Q: How does a small protein grip a site that mixes greasy side chains, charged groups and a strand with backbone hydrogen bonds on offer? The target is a NUDIX hydrolase from Acidobacteriota, and the binder is a 68-residue minibinder.

Target: MKRDYPDRPLLGVGAVIVRNEQVLVVRRANPPLKGEWSIPGGLVETGETTREALVREIREETGLTVEPVEFIEVFERILHDADSRVQYHFVVIDYLCRIISGESCPGSDVSEMRWATFDDLQILGITPETRGVIRKGLNAAKKSTAFRTRS

Starting binder: QPPPTEEEEELFDEFLRFARHHPFGRKTTIKKLIEAFVKEGGKTDEEKAKLYKYSPRLSYQLQQILIH

Co-folded model of the target and the binder:
């Protein structure tokens, strides 16, 4: 899929995967910025729904099968080059997800995975915008019956 | 174009980390990112020139790190 100087915005998905009031974060295996943390996700391929793309990407990156539970927000990035042409245009749809099955196993693009509390995120260097999306996801999970913990 | 030196690679990694964390909102330019980095990071005119010289490479690398 061509990302550079695209004819159209590229559609992506991101997953706020919640378990026990913690979010799954993944660490970049490769340059640029090898070792940086974020949430997993990727681009939507032609012929997929956003939910299908999310399930596929998460399985590829983490080994987990997840269920997208609800929409969180749209995360957008537009970068112009030095000549003011649009070089990159991403629209990313972020979903709250729960784990259906599987054991975490980092894919080739992920060097490490971690369950993190919200307070851990700044220490891990998660960007402010991604922390905002994670906060919304954690709050939504507290209200959702899909994440309800029985005593 | 010659490959960057190790010192230049360190500068570029510093720039990329800055750009990923900088609150430019949803839309920006490579020029605005470089100018903000130079100003906030106290970079020299020589360092600024290196960033502009490699701006196509830096723009390509940014696309890999600007979405979550």

A: It has to cover nonpolar surface while giving partners to the polar groups it takes out of water. All structures and binding outcomes here are computed, not measured.

At the start, binder helix 1 meets target L33, E36 and T127. Binder residues 26 to 30 pair with the backbone of target I78 and H80, while helix 3 and the tail reach target P32, L79, Y88 and F90. Each design is made from the best so far, the template, and compared with it.

Q: What does T29L+Q64M do?

A: Predicted affinity falls sharply. In the template, binder T29 lies against target H80, and Q64 in helix 3 touches target P32 and hydrogen-bonds through its backbone to target R28. The variant has no reliable pose, and this pair alone cannot show which swap is responsible.

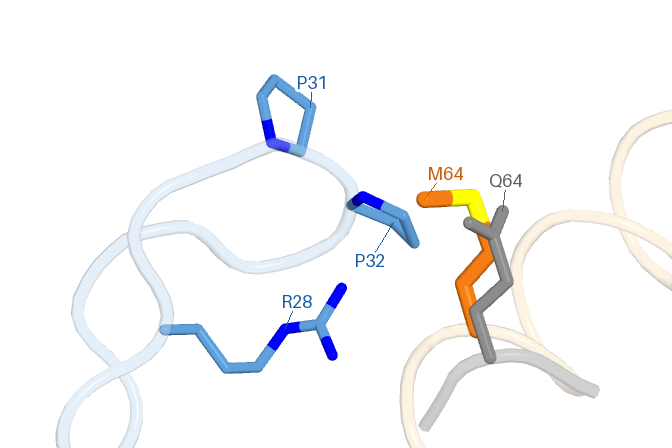
Q64M is laid onto the template's pose near target R28, P31 and P32, with the old side chain gray, the new one orange and the target's residues blue. The close-ups each come from a single predicted structure, whose polar contacts are dashed; only those that persist from model to model count as bonds in the text.

Q: And T29L alone?

A: It is strongly disfavored by the calculation, again with no dependable pose, so this swap suffices for the damage. Threonine branches at its beta carbon, which suits a strand, and leucine may support the pairing beside target H80 less well.

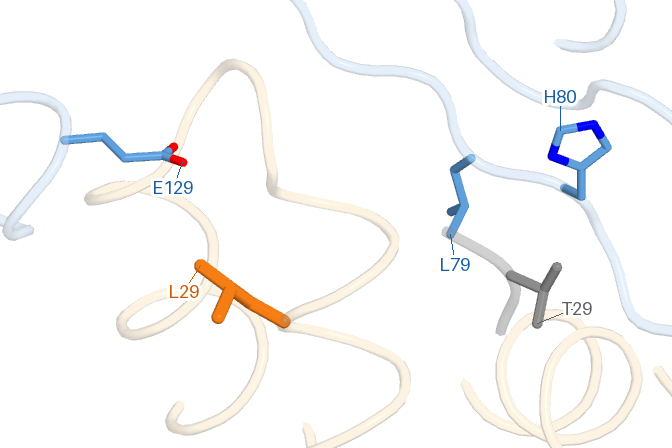
T29L is laid onto the template's pose near target L79, H80 and E129.

Q: What about L16F in helix 1?

A: Predicted affinity is about the same. Leucine touches target L33, and phenylalanine reaches target P32 as well, but binder R17 loses its salt bridge to target E36. The gain and loss may cancel, and the template stays.

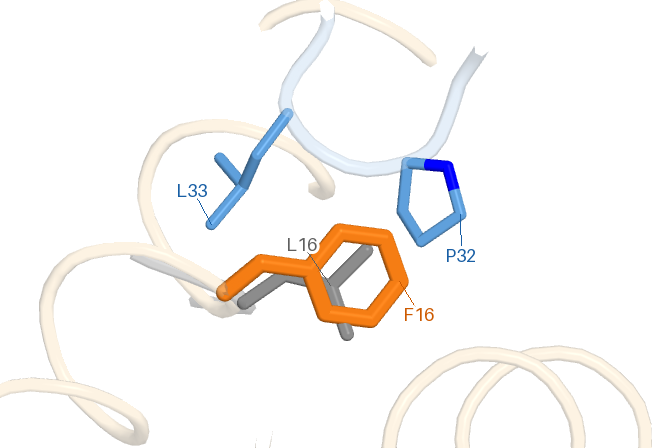
L16F is shown beside target P32 and L33.

Q: How does Q63R+I67F fare?

A: The calculation shows no clear preference. Binder R63 keeps glutamine's contacts with target Y88 and F90 but brings a positive charge near target R3. In the tail, F67 adds target G12 and G42 to the existing F90 and V92 contacts, while binder L66 loses its backbone hydrogen bond to target R77. Extra packing may offset these costs.

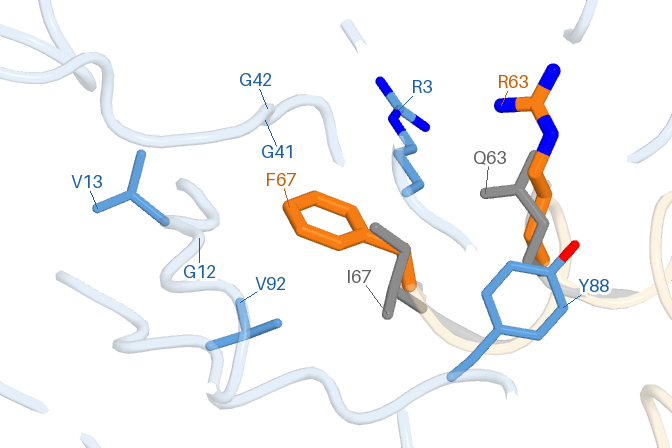
Q63R+I67F is shown among target R3, G12, G42, Y88 and V92.

Q: What happens with S59V in helix 3?

A: Predicted affinity holds level. Serine's hydrogen bond to target Q87 gives way to valine's packing against target L79, Q87 and Y88, apparently an even trade.

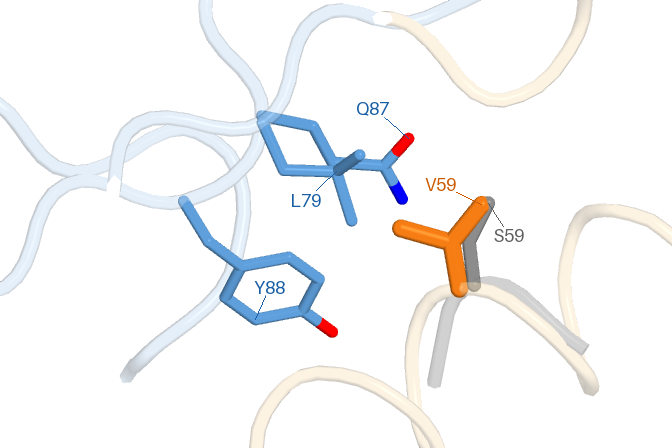
S59V is shown with target L79, Q87 and Y88.

Q: And R20E+I30V?

A: Predicted affinity falls. In helix 1, R20 forms a salt bridge with target E36, hydrogen-bonds to the backbone of target W37 and rests on target L33 and T127. Glutamate keeps only T127 and puts a negative charge near E36. In helix 2, V30 retains the backbone bond to target H80 and contact with D81 but loses A82. Binder R26, Q63 and Q64 also lose contacts. Charge reversal seems the likelier cause, though neither swap is tried alone.

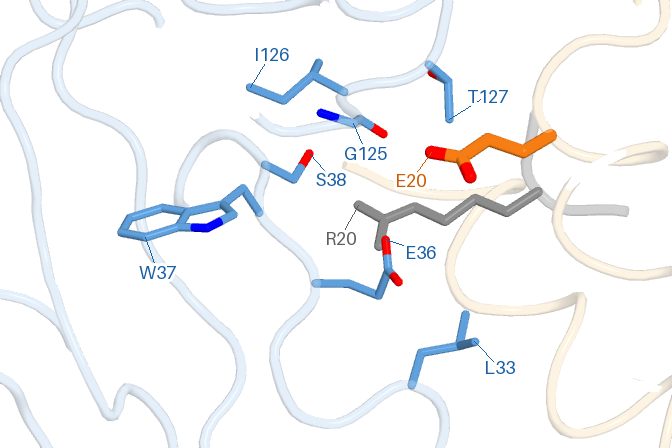
R20E is shown with target L33, E36, W37 and T127.

Q: What comes of L16M+G25S?

A: There is little change in predicted affinity. Methionine covers target L33 as leucine does. In the binder's loop, G25 has a backbone hydrogen bond to target R77, whereas serine finds no lasting contact, which suggests that bond is dispensable.

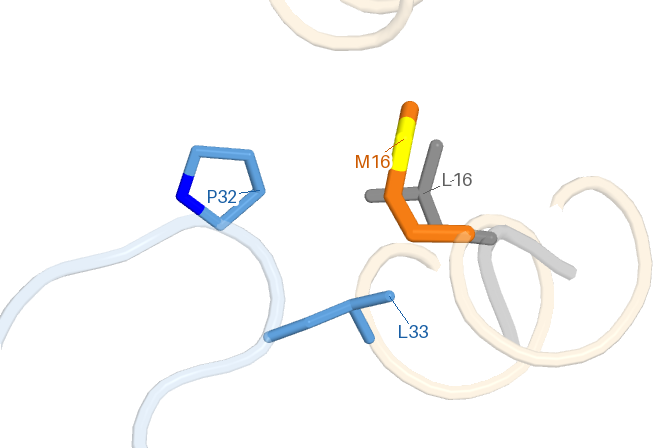
L16M is shown beside target P32 and L33.

Q: What about T29Y+Q61V?

A: Predicted affinity falls steeply. Binder T29 touches target H80 and Q61 in helix 3 touches target P32, but the variant cannot be placed with confidence. Like T29L, this fits a need for a small, beta-branched residue in the strand, although Q61V may contribute.

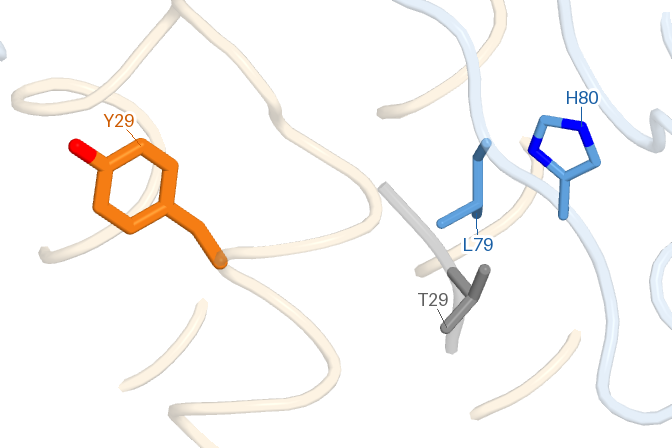
T29Y is laid onto the template's pose near target L79 and H80.

Q: How does R26E+S59V compare?

A: It comes out roughly even in the calculation. Loop residue R26 gives up a salt bridge to target E76 and a hydrogen bond to the backbone of target V74. Glutamate faces E76 with a like charge, yet keeps the backbone pairing with target I78. V59 packs as it does alone, where it is also neutral, so the salt bridge seems to matter little.

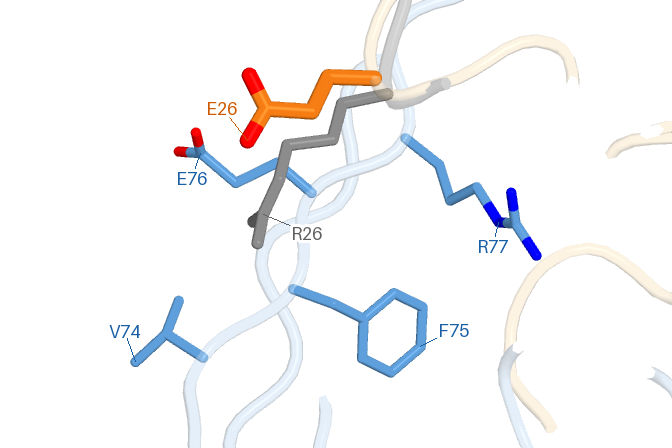
R26E is shown with target V74, F75, E76 and R77.

Q: What does L66P do in the tail?

A: Predicted affinity hardly moves, so the starting binder remains the template. Proline, which has no backbone NH, loses the hydrogen bond to target R77 and leans on target R28. Elsewhere, binder G25 loses a hydrogen bond, R17 gains one, and the H68 backbone switches from target S38 to T130. These shifts may balance.

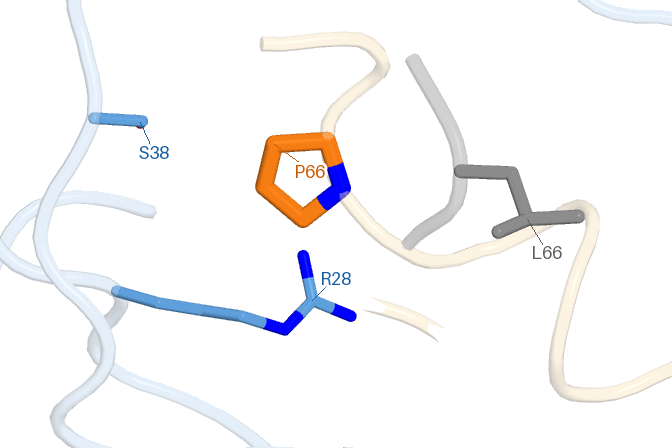
L66P is shown near target R28 and S38, with the old binder laid onto the new pose.

Q: And Q63S in helix 3?

A: Predicted affinity rises, and this design becomes the template. Serine still touches target Y88 and F90 but no longer target R3, and binder G25 loses its bond to target R77. A short side chain may fit here more easily than glutamine or arginine, though the contacts alone do not explain the gain.

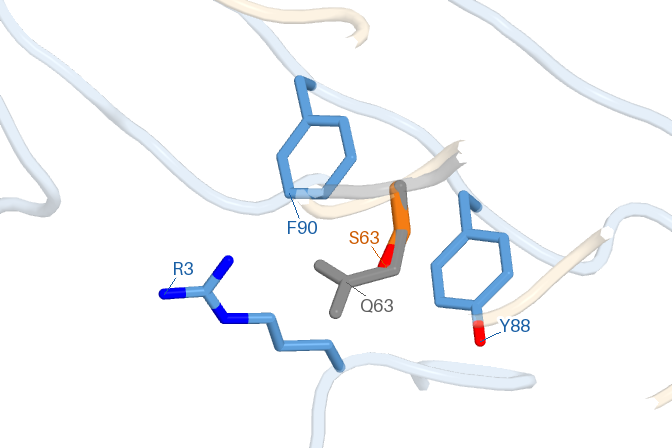
Q63S is shown with target R3, Y88 and F90.

Q: What happens with K27G?

A: The calculation disfavors it. In the binder's strand, lysine lies across target I78 and H80, while glycine only grazes I78. Neighboring binder R26 also loses its backbone pairing with I78. Glycine probably both removes packing surface and loosens the strand.

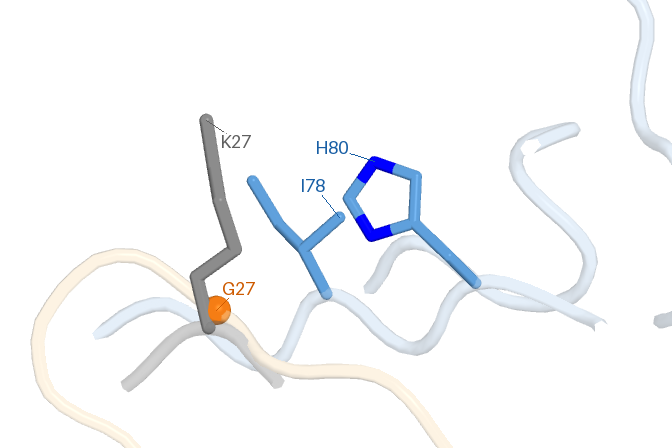
K27G is shown beside target I78 and H80.

Q: What about S59I+L62W, both in helix 3?

A: Predicted affinity falls. Isoleucine rests against target Q87 where serine hydrogen-bonds to it. Tryptophan trades leucine's contact with target L79 for packing and a hydrogen bond with target Y88. Binder S63 and I67 lose touch with target F90, and binder L66 loses its bond to target R77. The bulky ring may displace its neighbors, but S59I could share the blame.

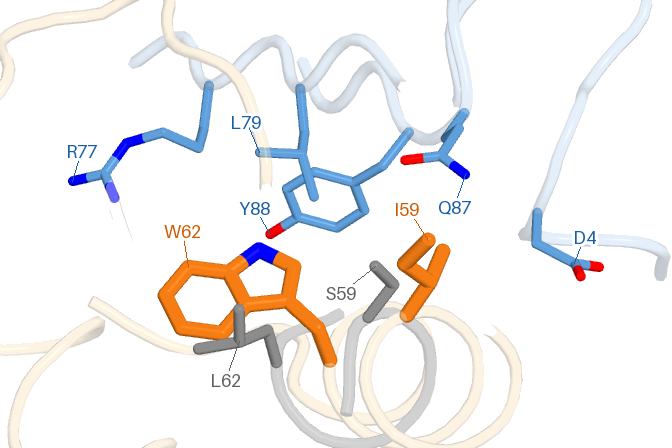
S59I+L62W is shown with target R77, L79, Q87 and Y88.

Q: How does Q64L+L66M fare?

A: The pair is favored by the calculation and joins Q63S in the template. Binder L64 keeps the contact with target P32 and the backbone bond to target R28, and adds packing against target R3. Binder M66 holds on to target R77 and touches Y88 in place of L79, while binder L62 also leaves target L79. Nonpolar side chains of these shapes may fit the surface better, but neither swap can be credited alone.

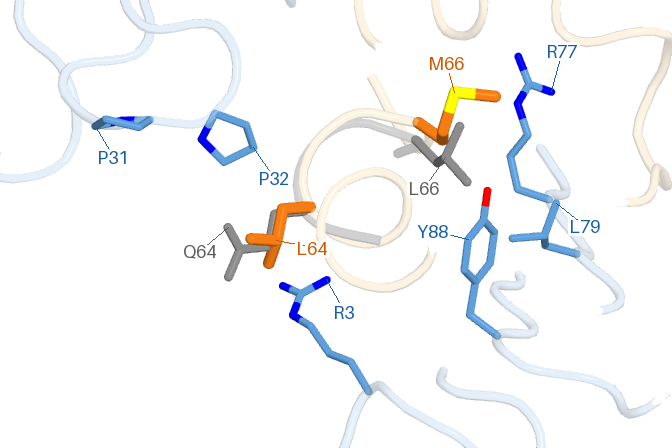
Q64L+L66M is shown among target R3, P32, R77, L79 and Y88.

Q: And L62F?

A: Predicted affinity rises, and the swap is carried into the template. Binder L62 sits against target Y88 at this stage, whereas phenylalanine reaches target L79. Binder T28 also regains a backbone hydrogen bond to target H80 that is lost with Q64L+L66M. A phenyl ring may span the gap without the bulk of tryptophan, though L62W comes with another swap and an earlier template.

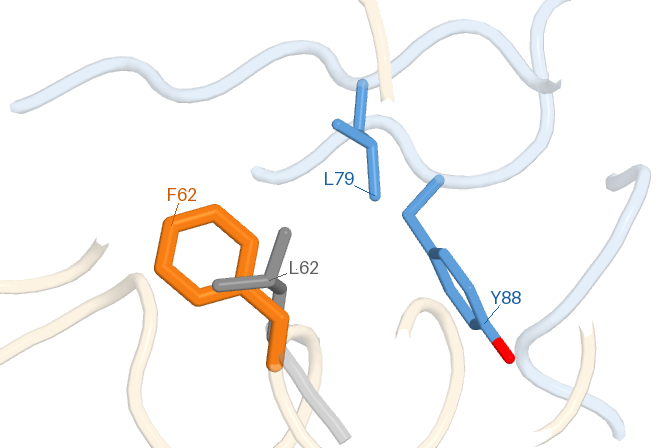
L62F is shown with target L79 and Y88.

Q: What does H21G do in helix 1?

A: It is disfavored by the calculation, and the template stays. Histidine rests on target T127, while glycine merely brushes target T127 and P128. Lost packing and glycine's poor helix propensity are both plausible causes.

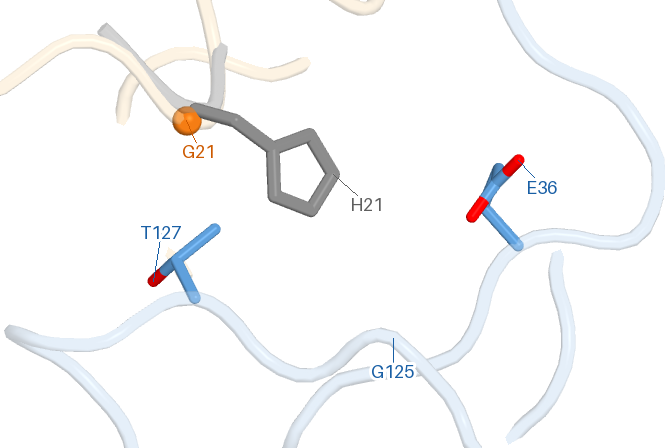
H21G is shown near target E36, G125 and T127.

Q: Which design is best overall?

A: The one carrying L62F+Q63S+Q64L+L66M. Its predicted affinity is far above that of the start, and its interface is modelled with confidence.

Final binder: QPPPTEEEEELFDEFLRFARHHPFGRKTTIKKLIEAFVKEGGKTDEEKAKLYKYSPRLSYQFSLIMIH

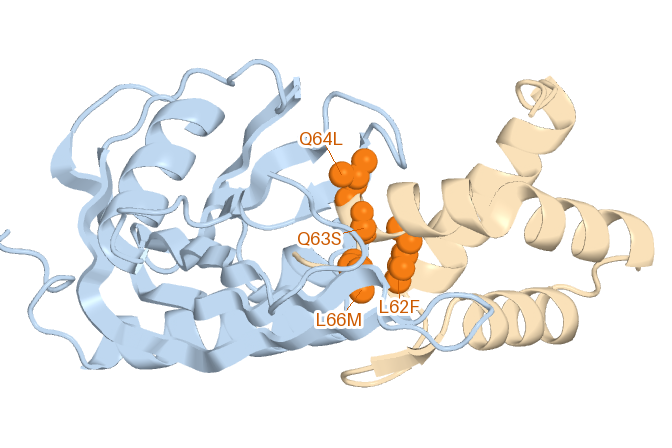
The final complex shows the target in pale blue and the binder in pale orange, with the side chains of L62F+Q63S+Q64L+L66M as orange spheres.

Q: So what does this target want from a binder?

A: The predictions favor a firm strand paired with target I78 and H80, with threonine at binder position 29 and a side chain at 27 that can lie on I78. From helix 1, they appear to favor arginine at 20 facing target E36 and a side chain at 21 covering target T127. Binder position 16 accepts leucine, methionine or phenylalanine against target L33.

The predicted gains lie in helix 3 and the tail: phenylalanine at 62 against target L79, a small serine at 63 beside target Y88 and F90, and, as a pair, leucine at 64 on target P32 and methionine at 66 among target R77, L79 and F90. Binder H68 hydrogen-bonds to target S38, D94 and T130, but no swap tests its importance. Binder positions 25, 26 and 59 tolerate some change.

The calculation argues against leucine and probably tyrosine at binder position 29, and against glycine at 21 or 27. Glutamate at 20 and tryptophan at 62 also look unfavorable, though each appears only alongside another swap.